Engineer: The target is the asymmetrical bis(5'-nucleosyl)-tetraphosphatase from Brachionus: MSNRLASGIILFRKVLGSIEYLLLQTSYGINHWTPPKGHLDDGEDFLTAAIRETREEAGLEFNEDYALLSNECTVESNYVIDDKIPKRVVYWIAEMKNADREIKLSDEHIKYGWFRLNDACDIVQYEEMKKVLIKADAFIINRIKH

The starting design is an 84-residue minibinder: QLSDEEIIRLLNPLLDRLIERYNEVDRRLNRARRKLARGGGSAAIAAAIARDEAAKEALRAGIRIVLRMINAYRKRAQRQAQQQ

Where do they meet?

Analyst: Two binder helices lie against target strands carrying R13, E20 and K111 to F115, nearby loops, and a helix bearing D119, D122 and I123. All structures and binding outcomes here are computed, not measured.

Engineer: The first trial is E20D on the binder. Any predicted binding penalty?

Analyst: None; it's a bonus, and D20 is kept. On the first helix, E20 only grazes target K111, whereas the shorter aspartate forms a salt bridge with it. Binder I19 also gains contact with that lysine, while binder D16 loses its bridge to it.

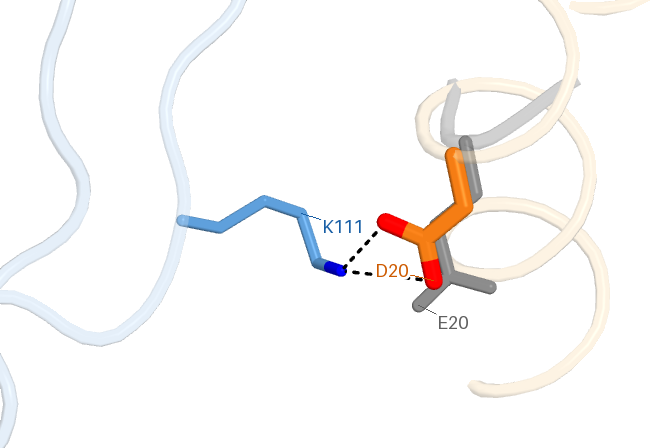
E20D beside target K111, with the old side chain gray, the new one orange and target residues blue. These views use one predicted model apiece and draw its polar contacts as dashes; a bond that most other predictions lack is treated as absent in the text.

Engineer: In which direction does I19Q push predicted binding?

Analyst: Sharply downward. Binder I19 packs against target W33, K111 and F115, and glutamine loses the tryptophan. A polar amide probably suits this aromatic patch poorly.

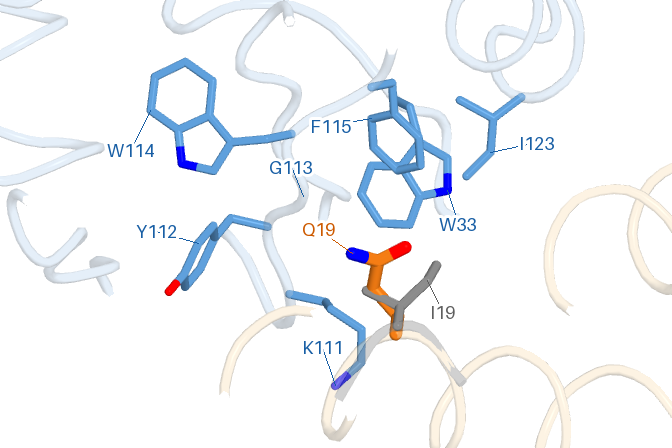
I19Q among target residues including W33, K111 and F115.

Engineer: How does D16S+D52Y+L67I+N71I alter the modelled interaction?

Analyst: It is diminished. S16 hydrogen-bonds to target K111, and position 52 stays out of contact. On the second helix, I67 keeps target D122 and I123 but loses D119, and I71 trades a hydrogen bond to the D122 backbone for packing. Either loss could matter, but neither is isolated.

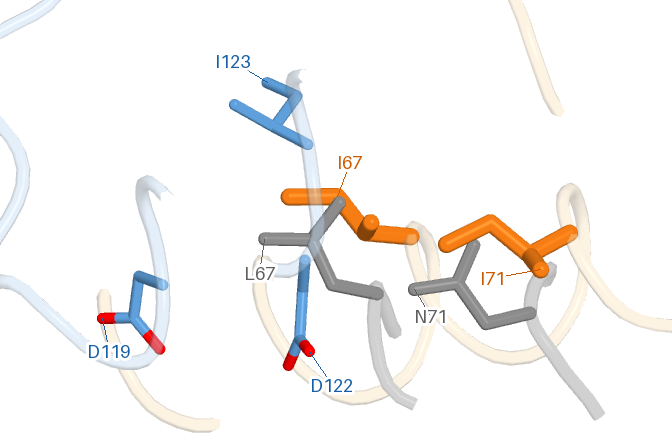
L67I and N71I beside target D119, D122 and I123.

Engineer: What is the computed effect of R27Y?

Analyst: Neutral, so R27 stays. The arginine packs against target E102 and hydrogen-bonds to Y112, while tyrosine merely brushes D100. Those contacts seem dispensable, or are offset by binder R33 settling against target L16.

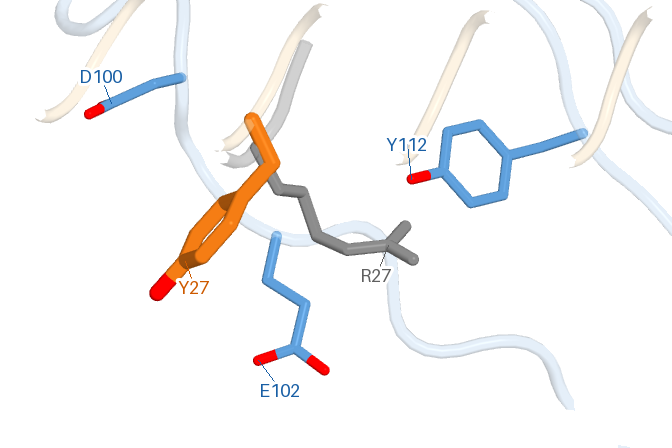
R27Y near target D100, E102 and Y112.

Engineer: Is a penalty predicted for R33Y+R34L+R68H+N71A?

Analyst: Yes, a heavy one. L34 loses the salt bridge to target D100, and A71 the hydrogen bond to the D122 backbone. Y33 gives up a faint contact with target L16, while H68 remains marginal beside D122. The two lost polar links are plausible causes, though the substitutions come together.

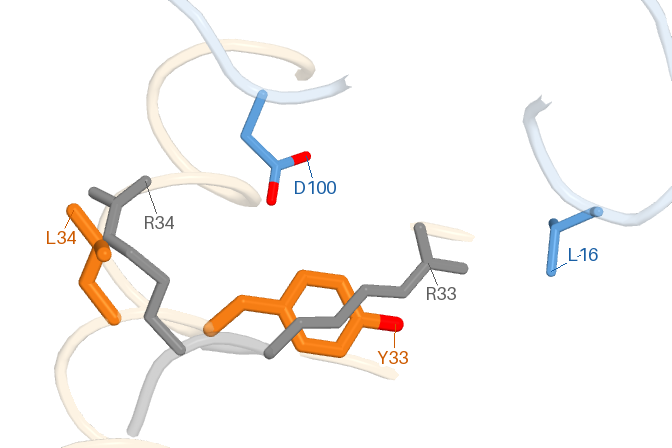
R34L and R33Y near target L16 and D100.

Engineer: Which way does R33N+R64V move expected binding?

Analyst: Far downward, with no reliable placement of the binder. Beforehand, R33 only skims target L16, while R64 forms a salt bridge with D119. Valine cannot supply that charge, which may contribute, but R33N changes too.

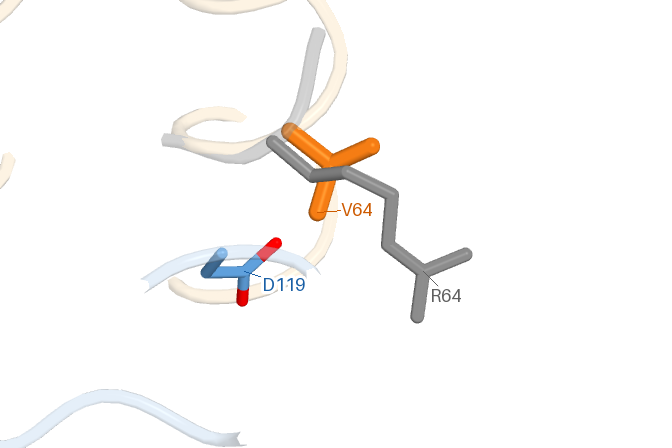
R64V near target D119, with the variant laid onto the earlier design's pose.

Engineer: What does D26R+R74K do to the predicted interaction?

Analyst: It leaves its strength about the same, and neither is kept. The binder sits differently, however. D26 pairs with target R13, whereas R26 pairs with D122, hydrogen-bonds to N118 and touches C121, close to the like-charged K130. K74 loses a slight contact with target Q125. With the pose changed, this says little about arginine's fit in the original spot.

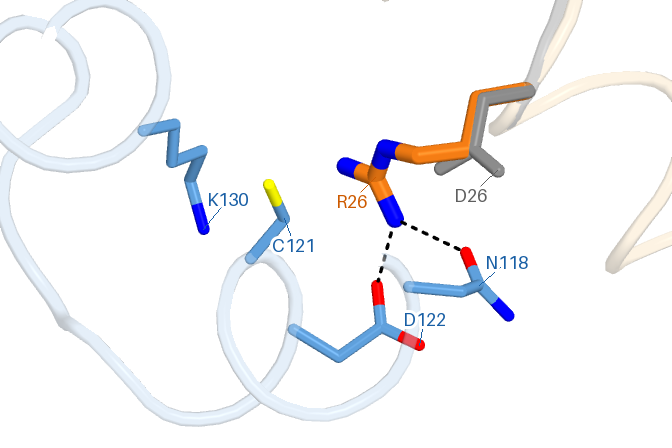
D26R with target N118, C121, D122 and K130, the old binder laid onto the new pose.

Engineer: How would you characterise the predicted effect of N30F?

Analyst: Favourable: binding improves, and F30 joins D20 in the best design so far. Asparagine rests against target D100, and the larger ring also reaches A99, probably burying more nonpolar surface. Binder R68 gains a salt bridge with target D122, although binder I19 loses target F115 and binder L67 loses D119.

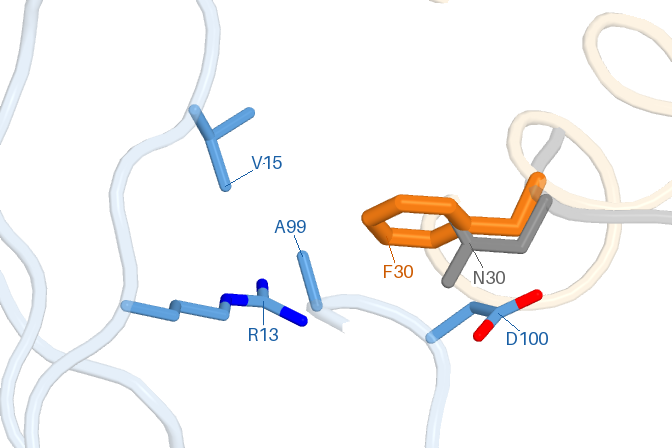
N30F beside target R13, V15, A99 and D100.

Engineer: Does N71I alone carry a predicted penalty?

Analyst: Yes, a large one. Isoleucine still packs against target D122, but its side chain cannot hydrogen-bond to the backbone as asparagine does. That bond appears important, which fits both earlier combinations that remove it.

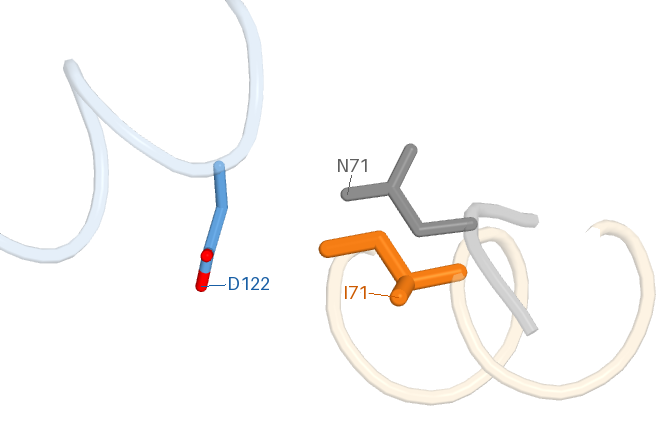
N71I beside target D122.

Engineer: Where does I19V take modelled binding?

Analyst: Steeply downward, and the binder's position becomes uncertain. I19 packs against target W33 and K111. Valine is also hydrophobic but one carbon shorter, so, taken with glutamine, it suggests that both reach and nonpolar character matter here.

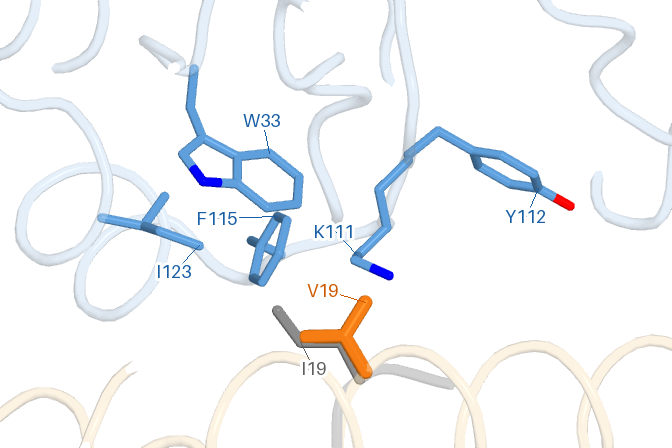
I19V among target residues including W33, K111 and F115.

Engineer: How does R34E change the computed interaction?

Analyst: It is greatly diminished. The salt bridge to target D100 disappears, and glutamate probably repels that aspartate. The binder shifts, with its R27, F30 and R68 losing contact with target Y112, A99 and D122, respectively.

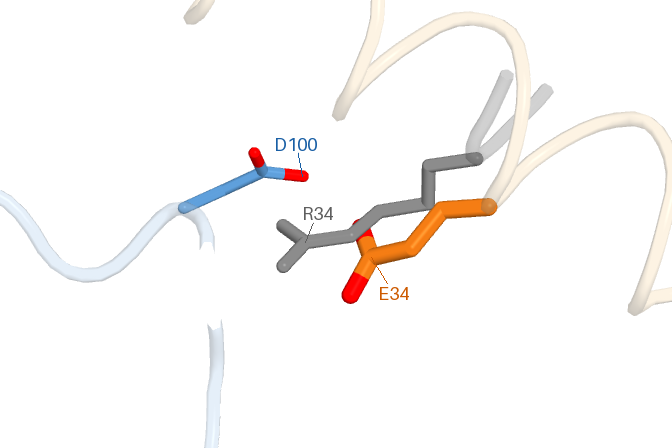
R34E near target D100.

Engineer: And the expected effect of A58Q?

Analyst: Neutral, and it is not kept. Neither side chain at this second-helix position holds a target contact. Elsewhere, binder I19 and L67 regain target F115 and D119, while binder R68 loses its bridge to D122.

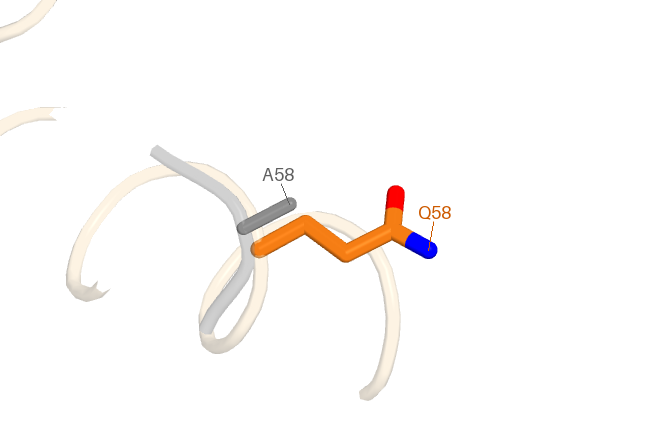
A58Q, with no target residue close enough to be drawn.

Engineer: Any modelled penalty from G41D+L59I+I70L+R76L?

Analyst: None; it's a gain, and all four carry forward. Position 41 is in the binder's loop and the rest in its second helix, all without steady target contact before or after. Binder I19 and L67 regain target F115 and D119, but they also do with A58Q, so the contacts don't explain the improvement.

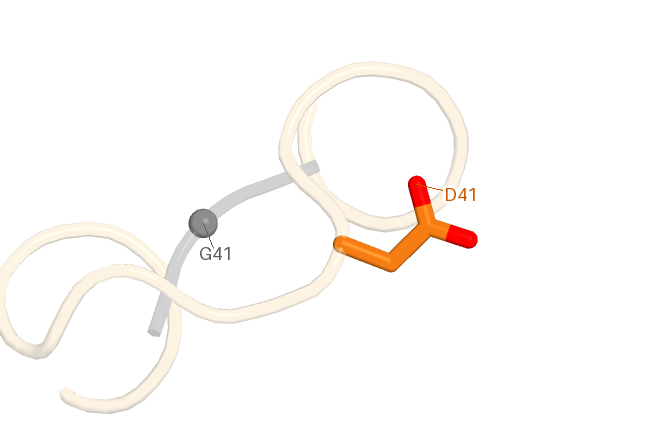
G41D, with the old binder laid onto the new pose and no target residue close enough to be drawn.

Engineer: In which direction does D20T push predicted binding?

Analyst: Nowhere much, so D20 remains. Threonine replaces the salt bridge to target K111 with a hydrogen bond. A short polar partner seems sufficient, even without a charge.

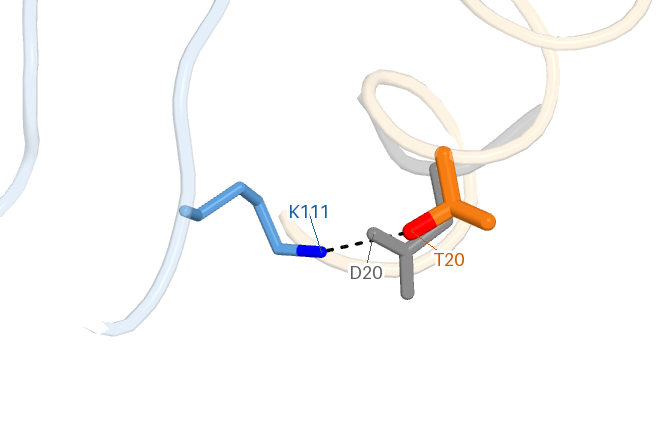
D20T beside target K111.

Engineer: How does D16Y+E57D alter the expected interaction?

Analyst: It is severely weakened, with no dependable pose. In the best design so far, D16 forms a salt bridge with target K111, and E57 with target R116. Tyrosine removes one charge and adds bulk, while aspartate shortens the other's reach. Either could be responsible.

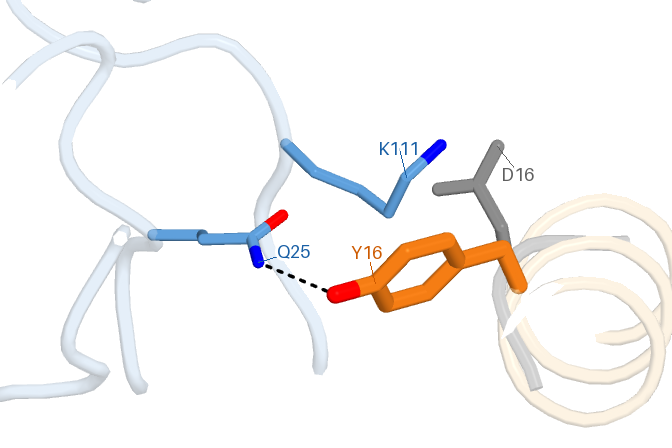
D16Y near target Q25 and K111.

Engineer: What is the predicted effect of N23S+R33K+R64D+R74M?

Analyst: Strongly unfavourable, and the binder has no settled position. N23 normally packs against target Y112 and hydrogen-bonds to its backbone, which serine may be too short to do. D64 puts an acid where arginine pairs with target D119. R33 and R74 have only glancing contacts, so the other two are likelier causes, though neither is tested alone.

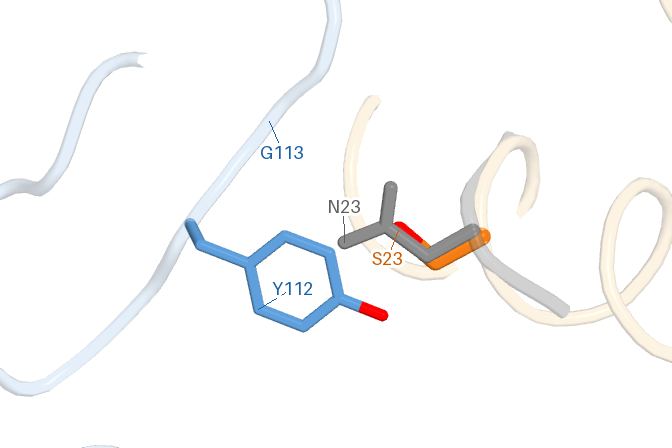
N23S near target Y112 and G113, with the variant laid onto the earlier design's pose.

Engineer: Does R33M+E53A cost any computed binding?

Analyst: No, it adds some, and both are kept. M33 grazes target L16 as arginine does, while A53 touches it less than glutamate. Binder F30 now reaches target V15, and binder K56 forms a salt bridge with target E20, although binder D26 comes near that same acid and binder L67 loses target D119. Removing charges beside a leucine may help, but the credit belongs to the pair.

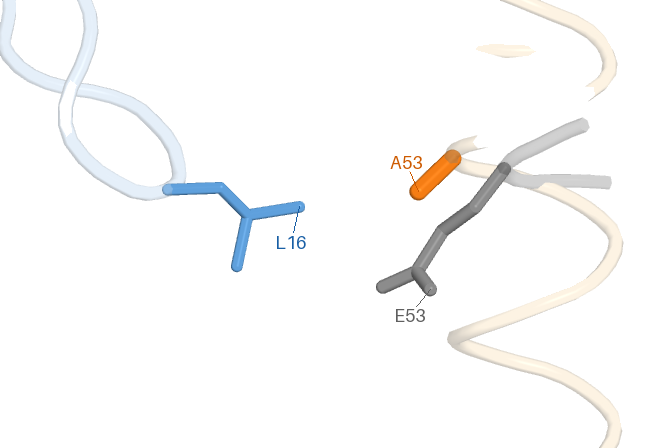
E53A beside target L16.

Engineer: Which design is best overall?

Analyst: The one carrying E20D+N30F+R33M+G41D+E53A+L59I+I70L+R76L. It is predicted to bind far better than the start, with a confidently modelled interface.

Its sequence is: QLSDEEIIRLLNPLLDRLIDRYNEVDRRLFRAMRKLARGGDSAAIAAAIARDAAAKEAIRAGIRIVLRMLNAYRKLAQRQAQQQ

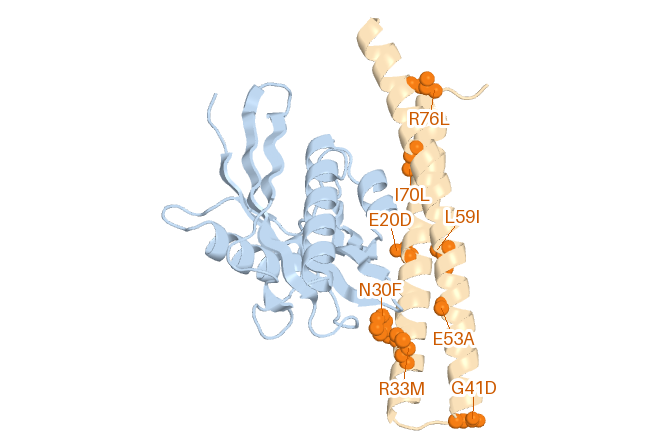
The final complex, with the target pale blue, the binder pale orange and side chains that differ from the start as orange spheres.

Engineer: What does this target want from a binder?

Analyst: The predictions favour isoleucine at binder position 19 against target W33, and phenylalanine at 30 over target V15, A99 and D100. They also favour a short polar residue at 20 for target K111, arginine at 34 for D100, and asparagine at 71 for the D122 backbone.

Less certainly, since these change only in combinations, they favour keeping binder D16, N23, E57, R64 and L67, with uncharged residues at 33 and 53 beside target L16. They argue against a smaller or polar side chain at 19, an acid at 34, and trading the hydrogen bond at 71 for hydrophobic packing.